Interviewer: The starting design is an 84-residue minibinder against a HAD-superfamily hydrolase (subfamily IA, variant 3) from Alphaproteobacteria.

Target: MAEQTPPRLIIFDFDGVIADSEVLACEALAAYAGDLGAPMTWQEAAKLFVGKRASDEVATMEALAGRPLPDFLPELERRTFALFERSLRPIPGVGDFIARHAHIQRCIASSSSPRRIALCLRVMGLTDRFPRGIYSAETVARGKPFPDIFLKAAREEGVEPRDAIVIEDSAGGVRAAVAAGMRVIGLLAASHLPPDHEAALVAAGATFIAHDYDEVARIIDAL

Starting design: MDKTVKEFKNFIEFLESKGYSDDELIAAFKIYLRKMKAKGEKASKKLKELMAKYYDKVFSFDDYEDYSEDAKEAYELFKEFIKQ

Co-folded model of the target and the binder:
Amino acid sequence: MAEQTPPRLIIFDFDGVIADSEVLACEALAAYAGDLGAPMTWQEAAKLFVGKRASDEVATMEALAGRPLPDFLPELERRTFALFERSLRPIPGVGDFIARHAHIQRCIASSSSPRRIALCLRVMGLTDRFPRGIYSAETVARGKPFPDIFLKAAREEGVEPRDAIVIEDSAGGVRAAVAAGMRVIGLLAASHLPPDHEAALVAAGATFIAHDYDEVARIIDAL
Amino acid sequence: MDKTVKEFKNFIEFLESKGYSDDELIAAFKIYLRKMKAKGEKASKKLKELMAKYYDKVFSFDDYEDYSEDAKEAYELFKEFIKQ
């Protein structure tokens, strides 16, 4: 059965899977929003802005600030990257997991821009763990929950979807992996995840659930 | 006329036009109330009436204990704002 066969490829999502980046990104947004006159917590920022189109993010912040914000996105990026430089940490155990599973081909498939991924890998000291195989949603027609980025990753890596396994922390990413015909481990390790997030990943079709990279390793080693 | 009434109305109508969920609208409402409090602006009677109408539309008043933590916080912020 496909669920019980060793994977030939591990496809990592980035944010919430390799980089524990979402709280920091929302903290940067909340801090900037406060400077613009709309104080909010990072949790409120996450509710209002995460998963929205960039144009809707701008429009929402302009409505809260009561004025046009032509520099909003580049300034937010600048603040976010500065905070990453100071404070970004990997998801615990991911570096050791990659080292112990170096015999399995691996790549990244992420909604994040190549520039963000490269910065984060550098800050976390993980650049050398991904010398190639970094696939950004900017290179495909449709982002998650469509399967496009995962199918591209498998194709570029020369691996059939049934022989790949995805590690994801989001319901949209899990749906994308399922739509691609891939097994997926729903990872509940990122600091931004709400308490009942496991149910969302199961409902999205996660093949397995893991709470940390020790559990990911046990799942992978049992296949 | 009352600039704050127009600003609040435009803000809410914008969010609703984009299909924000009730939870997202509650978060937006809390942020707006905090913004008004931080500015120290006293609410006009028309603004209080409009915000109360929006609040009734979004929140159930049947049982406070059944509110989410976000809804409870929004309710308390609104009560404080109205007292000004």

How does it sit?

Designer: Every structure and outcome here is a model's prediction, not a measurement. On binder helix 1, Phe11 rests against target Ala63 and Leu64, and Phe14 against Ala59 and Thr60. In the following loop, Lys18 pairs with target Asp56, and Tyr20 hydrogen-bonds to Thr60. Helix 2 lays Ala27 on target Lys47, Ala28 on Leu48, and Ile31 among Ala38, Met40, Glu44 and Leu64. Further salt bridges join binder Glu24 to Lys52, Lys30 and Arg34 to Glu44, and Asp70 to Lys47. This design is our template until a variant surpasses it.

Interviewer: What happens with p.Phe11Ile/p.Lys18Tyr/p.Tyr20Glu/p.Ala27Gln?

Designer: It is predicted to weaken binding greatly. No reliable pose emerges, so explanations are inferences from the template. Tyrosine at 18 cannot form the salt bridge to target Asp56, and glutamate at 20 puts a charge where a ring lay against target Leu48.

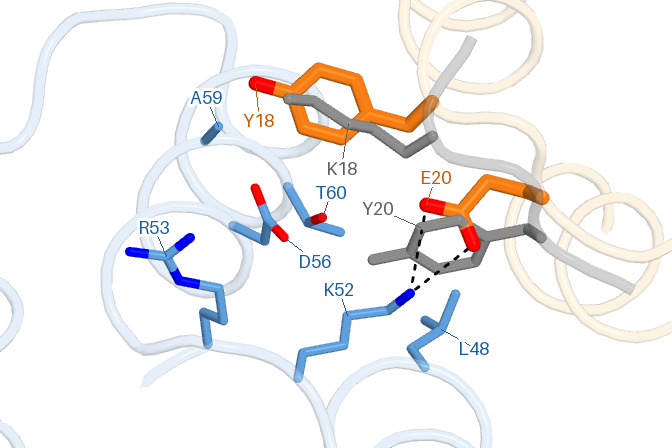
The swaps p.Tyr20Glu/p.Lys18Tyr near target Leu48, Lys52, Asp56 and Thr60, with old side chains gray, new ones orange and target residues blue. Throughout, dashed lines are the polar contacts of just the one model drawn; the description keeps to bonds found in a majority of the models.

Interviewer: And p.Lys30Leu/p.Lys35Phe/p.Asp70Gln?

Designer: This variant is inferior by the score. Phe35 gives up lysine's hydrogen bond to the target's Leu64 backbone and nestles among residues including Leu36, Met61 and Ala65. Leu30 only grazes target Glu44, while Gln70 trades the Lys47 salt bridge for a hydrogen bond to Glu44. The added packing may not repay the lost charge pairs.

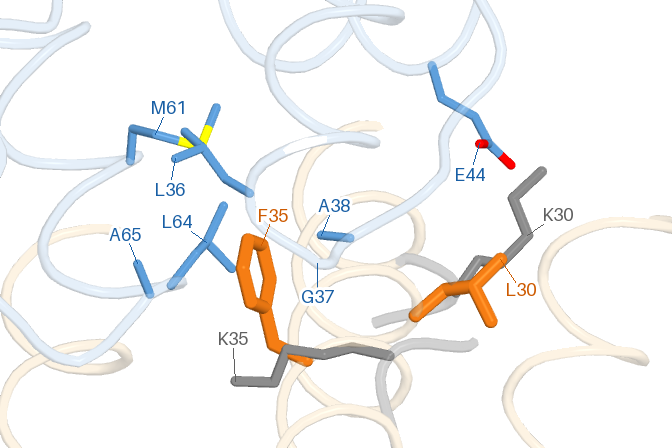
The swaps p.Lys35Phe/p.Lys30Leu with target Leu36, Glu44, Met61 and Leu64.

Interviewer: What about p.Phe11Val/p.Tyr20Phe/p.Asp23Glu/p.Ile31Thr?

Designer: The set is expected to hurt badly, and the model cannot place the binder with confidence. Threonine brings a hydroxyl to Ile31's largely nonpolar site by target Met40 and Leu64, a plausible cost, though no swap is isolated.

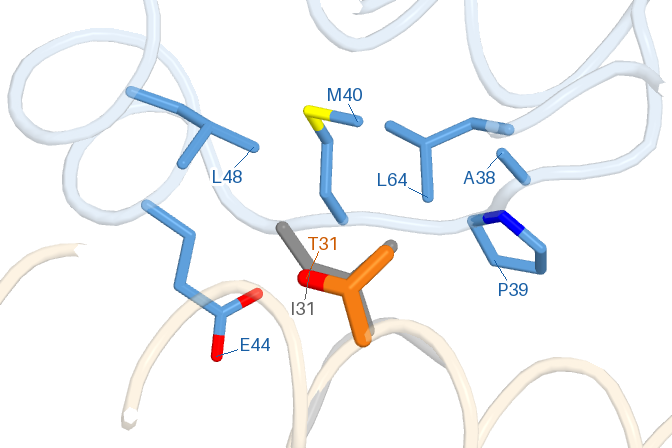
The swap p.Ile31Thr, overlaid on the template's pose, near target Ala38, Met40 and Leu64.

Interviewer: How does p.Phe11Val/p.Ala28Val/p.Lys30Arg/p.Ile31Val fare?

Designer: It is predicted to weaken binding. Val11 keeps phenylalanine's partners, and Arg30 keeps the bridge to target Glu44. However, the shorter Val31 no longer reaches target Leu64 or Glu44, and Val28 only brushes Leu48. Looser helix 2 packing may outweigh a new bridge from binder Asp23 to Lys47.

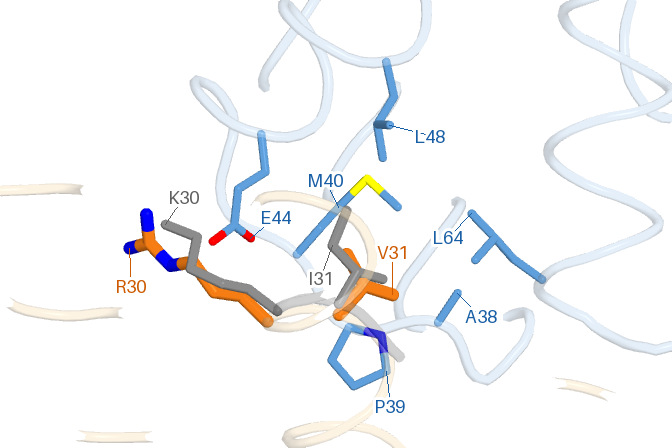
The swaps p.Ile31Val/p.Lys30Arg with target Ala38, Met40, Glu44 and Leu64.

Interviewer: What comes of p.Lys18Asn/p.Ala27His/p.Ile31Trp?

Designer: The prediction is severely damaging, with no dependable pose. Tryptophan may be too large for isoleucine's place beside target Met40, and neutral Asn18 cannot replace the charge pair with target Asp56.

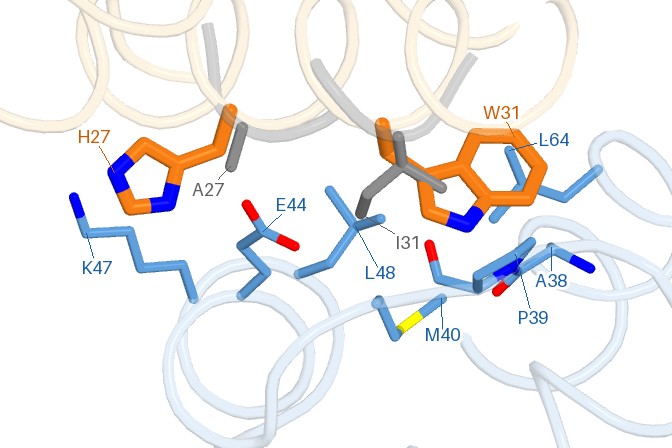
The swaps p.Ile31Trp/p.Ala27His, overlaid on the template's pose, near target Met40, Lys47 and Leu64.

Interviewer: And p.Leu15Ser/p.Tyr20Ser/p.Ile31Trp/p.Lys35Ile?

Designer: It is far inferior by the score, and its placement is uncertain. Besides repeating the bulky Trp31, it removes the binder's ring from target Leu48 and Lys52, and Ile35 has no side-chain donor for the Leu64 backbone.

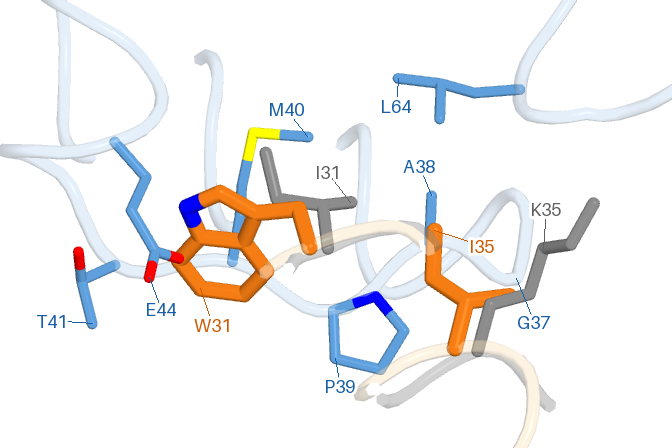
The swaps p.Ile31Trp/p.Lys35Ile, overlaid on the template's pose, near target Gly37, Met40 and Leu64.

Interviewer: What does p.Leu15Gln/p.Arg34Met/p.Asp70Gln do?

Designer: Predicted binding weakens sharply. No trustworthy pose results, but neutral side chains at binder 34 and 70 cannot keep the salt bridges to target Glu44 and Lys47. Leu15 has little contact to lose, though glutamine could disturb the binder's own packing.

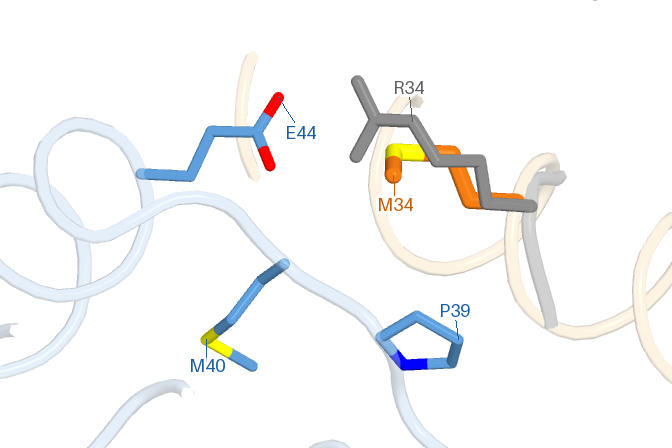
The swap p.Arg34Met, overlaid on the template's pose, near target Pro39, Met40 and Glu44.

Interviewer: How about p.Phe11Met/p.Phe14Trp/p.Arg34Tyr?

Designer: This one is expected to hurt. Met11 still meets target Ala63 and Leu64, and Trp14 adds contact with Ala63 and a hydrogen bond to Thr60. Tyr34 leans on target Pro39 but offers Glu44 only a hydrogen bond. Losing that salt bridge, along with binder Lys18's packing against Asp56, may cancel the gains.

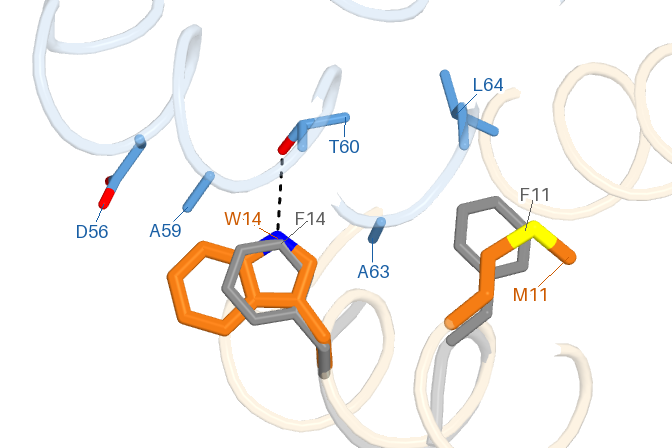
The swaps p.Phe14Trp/p.Phe11Met with target Ala59, Thr60, Ala63 and Leu64.

Interviewer: And p.Lys18Leu/p.Asp23Ile/p.Glu24Asp/p.Lys35Glu?

Designer: It is predicted to be highly damaging, leaving the docking unresolved. Leu18 offers target Asp56 no charge, the shorter Asp24 may miss target Lys52, and Glu35 cannot donate lysine's hydrogen bond to the Leu64 backbone.

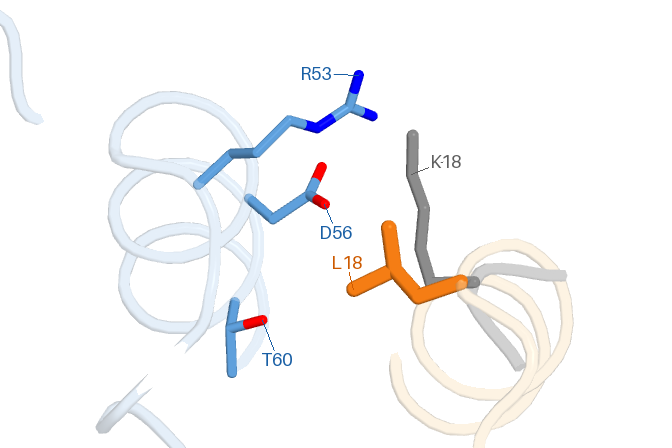
The swap p.Lys18Leu, overlaid on the template's pose, near target Arg53, Asp56 and Thr60.

Interviewer: Where does p.Tyr20Lys/p.Ala27Glu/p.Ile31Tyr/p.Arg34His land?

Designer: By the score it is much inferior, and no convincing complex forms. Tyr31 may crowd the site by target Met40. Histidine is shorter than arginine and mostly neutral, so the binder probably loses a bridge to target Glu44, just as Glu27 brings negative charge nearby.

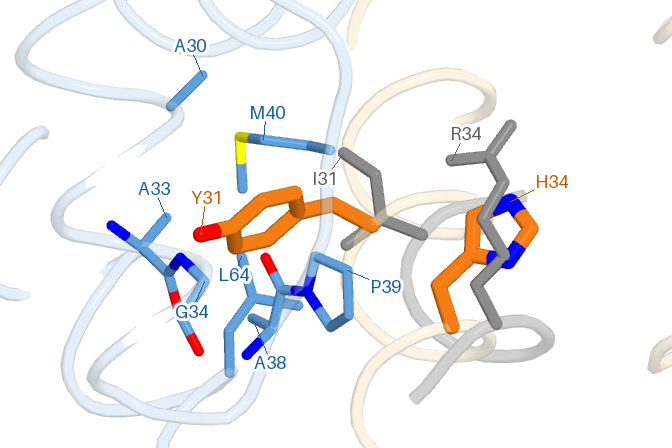
The swaps p.Ile31Tyr/p.Arg34His, overlaid on the template's pose, near target Ala38, Pro39, Met40 and Leu64.

Interviewer: What about p.Phe14Asn/p.Ala27Glu/p.Lys35His?

Designer: Expect it to hurt considerably; the model settles on no pose. Small, polar Asn14 is a poor substitute for a ring covering target Ala59 and Thr60, and His35 may fall short of the target's Leu64 backbone.

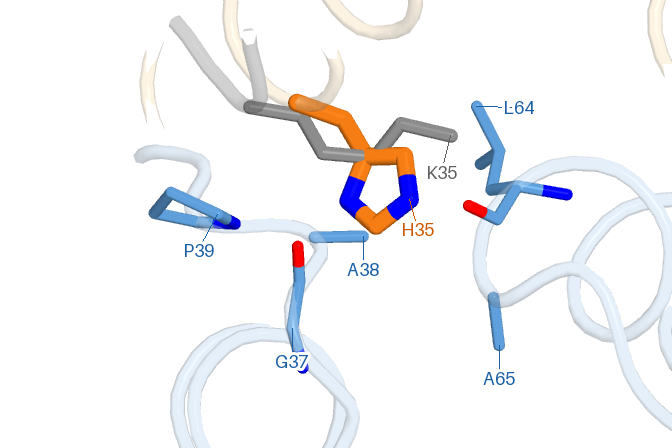
The swap p.Lys35His near target Gly37, Leu64 and Ala65.

Interviewer: And p.Phe11Tyr/p.Phe14Leu/p.Lys30Tyr/p.Arg34Gly?

Designer: It is predicted to weaken binding markedly. Without a reliable pose I can only infer why: both positive partners of target Glu44 are gone, glycine tends to loosen a helix, and both rings facing the target's Ala59 to Leu64 stretch are altered.

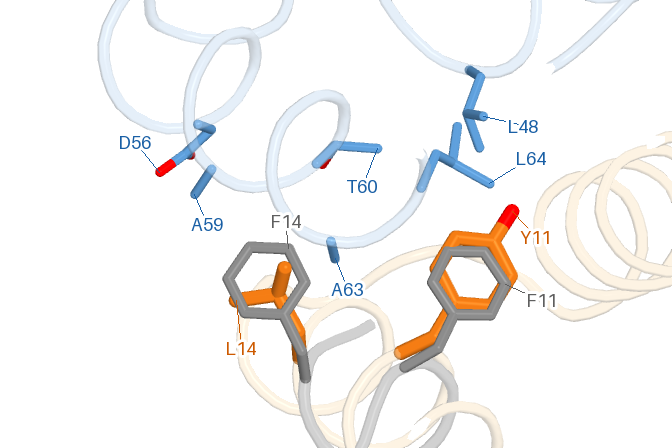
The swaps p.Phe14Leu/p.Phe11Tyr near target Ala59, Thr60, Ala63 and Leu64.

Interviewer: How does p.Phe11Glu/p.Lys18Arg/p.Lys30Ala/p.Ile31Leu do?

Designer: The variant is strongly inferior by the score, with no credible placement. Glu11 sets a charge against nonpolar target Ala63 and Leu64, and Ala30 drops a bridge to target Glu44. These could mask any effect of the conservative swaps at 18 and 31.

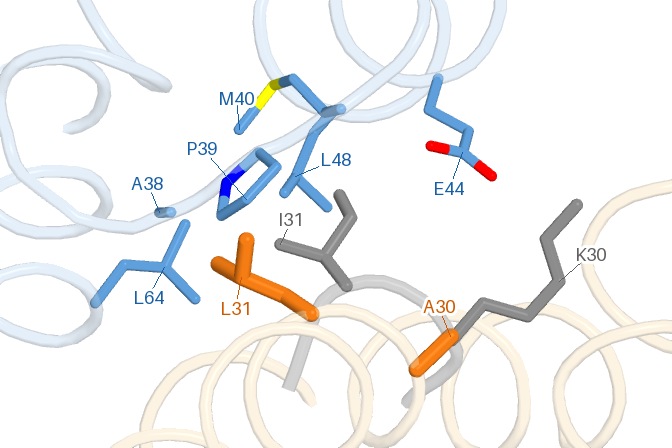
The swaps p.Ile31Leu/p.Lys30Ala, overlaid on the template's pose, near target Met40, Glu44 and Leu64.

Interviewer: What of p.Phe11Arg/p.Leu15Phe/p.Lys18Phe/p.Asp70Tyr?

Designer: It is predicted to be very damaging, and the pose is in doubt. A positive charge at binder 11 probably suits target Leu64 no better than a negative one, while the rings at 18 and 70 forfeit salt bridges to target Asp56 and Lys47.

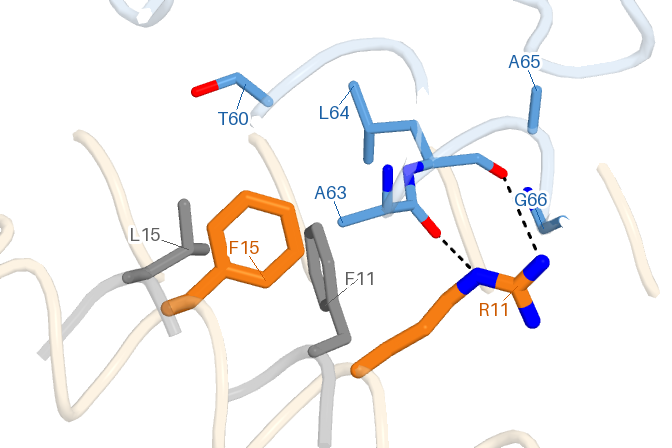
The swaps p.Phe11Arg/p.Leu15Phe near target Thr60, Ala63 and Leu64.

Interviewer: And p.Phe14Tyr/p.Glu24Gln/p.Lys35Glu?

Designer: This is expected to hurt heavily, and it gives no firm pose. Tyr14 adds only a hydroxyl near target Ala59 and Thr60. Gln24 loses the charge that pairs with target Lys52, though, and Glu35 may repel the Leu64 backbone oxygen.

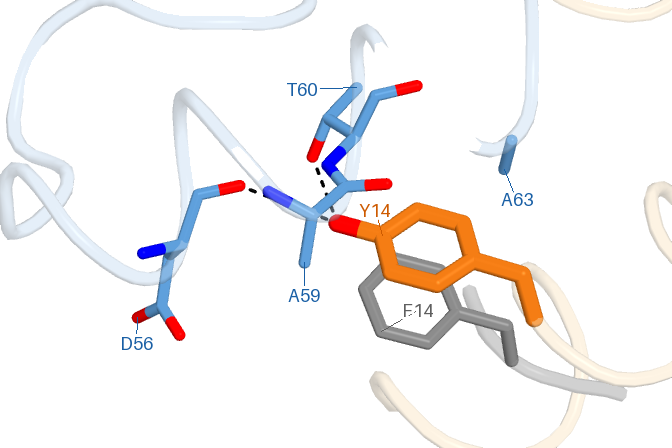
The swap p.Phe14Tyr near target Asp56, Ala59, Thr60 and Ala63.

Interviewer: What happens with p.Ala27Val/p.Ala28Met/p.Lys72Pro?

Designer: It is predicted to strengthen binding greatly, and becomes the template. Val27 lies against target Glu44 and Leu48, where alanine touched Lys47. Met28 keeps Leu48 and extends to target Thr60 and Leu64. Binder Phe14 gains Ala63 and Glu24 gains Leu48, while Tyr20 leaves Leu48 and Lys18 keeps only its salt bridge to Asp56.

The larger nonpolar side chains plausibly fill space that the alanines leave open. Position 72, in helix 4, has no steady target contact as lysine or proline, so contacts cannot tell us its share.

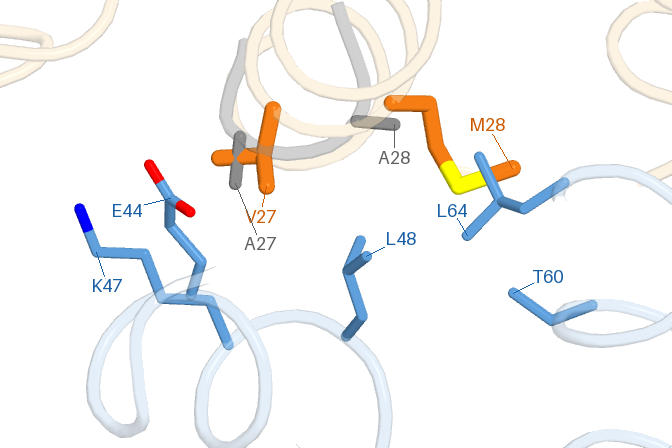
The swaps p.Ala28Met/p.Ala27Val with target Glu44, Leu48, Thr60 and Leu64.

Interviewer: On that template, what does p.Lys9Leu/p.Lys18Arg/p.Tyr20Phe/p.Ala38Asn do?

Designer: It is predicted to be advantageous, and all four swaps carry forward. Arg18 keeps the bridge to target Asp56, while Phe20 loses the hydrogen bond to Thr60 and only skims it. Leu9 makes no lasting target contact, Asn38 just brushes target Pro39, and binder Lys35 gains contact with Gly37.

These contacts don't clearly explain the gain. Arg18 and Phe20 each appear in an earlier, much inferior variant, which shows how little a combined result says about one swap.

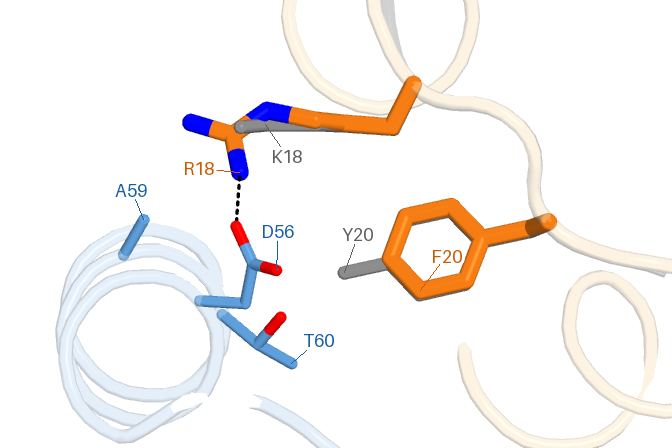
The swaps p.Lys18Arg/p.Tyr20Phe with target Asp56, Ala59 and Thr60.

Interviewer: Which design is best overall?

Designer: That last variant, which is far superior to the start by the score and has a confidently modelled interface. It carries p.Lys9Leu/p.Lys18Arg/p.Tyr20Phe/p.Ala27Val/p.Ala28Met/p.Ala38Asn/p.Lys72Pro.

Final design: MDKTVKEFLNFIEFLESRGFSDDELIVMFKIYLRKMKNKGEKASKKLKELMAKYYDKVFSFDDYEDYSEDAPEAYELFKEFIKQ

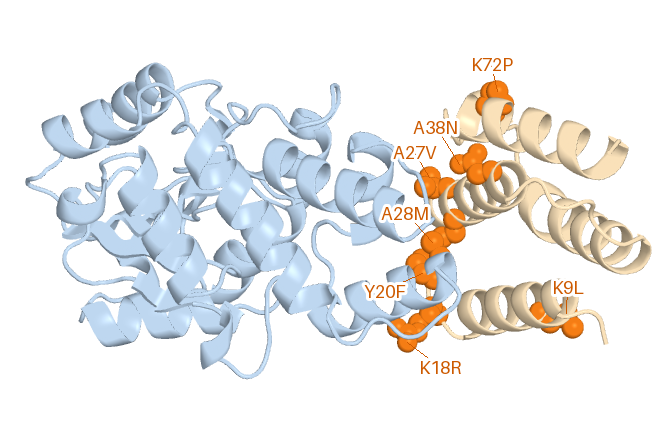
The whole final complex, with the target pale blue, the binder pale orange and side chains that differ from the start as orange spheres.

Interviewer: So what does this target want from a binder?

Designer: The predictions favor a nonpolar center. Binder Phe11 and Phe14 cover the target's Ala59, Thr60, Ala63 and Leu64. Valine at 27 and methionine at 28 meet target Leu48, with methionine reaching Leu64, and isoleucine at 31 fits against Ala38, Met40 and Leu64.

Around that center they favor matched charges: positive side chains at binder 18 for target Asp56 and at 30 and 34 for Glu44, and acidic ones at 24 for Lys52 and at 69 and 70 for Lys47. Lysine at 35 supplies a hydrogen bond to the target's Leu64 backbone.

They disfavor variants that put a charge at 11, make 31 smaller, polar or aromatic, or trade salt bridges for packing. Because the swaps always come in groups, each of these preferences remains an inference.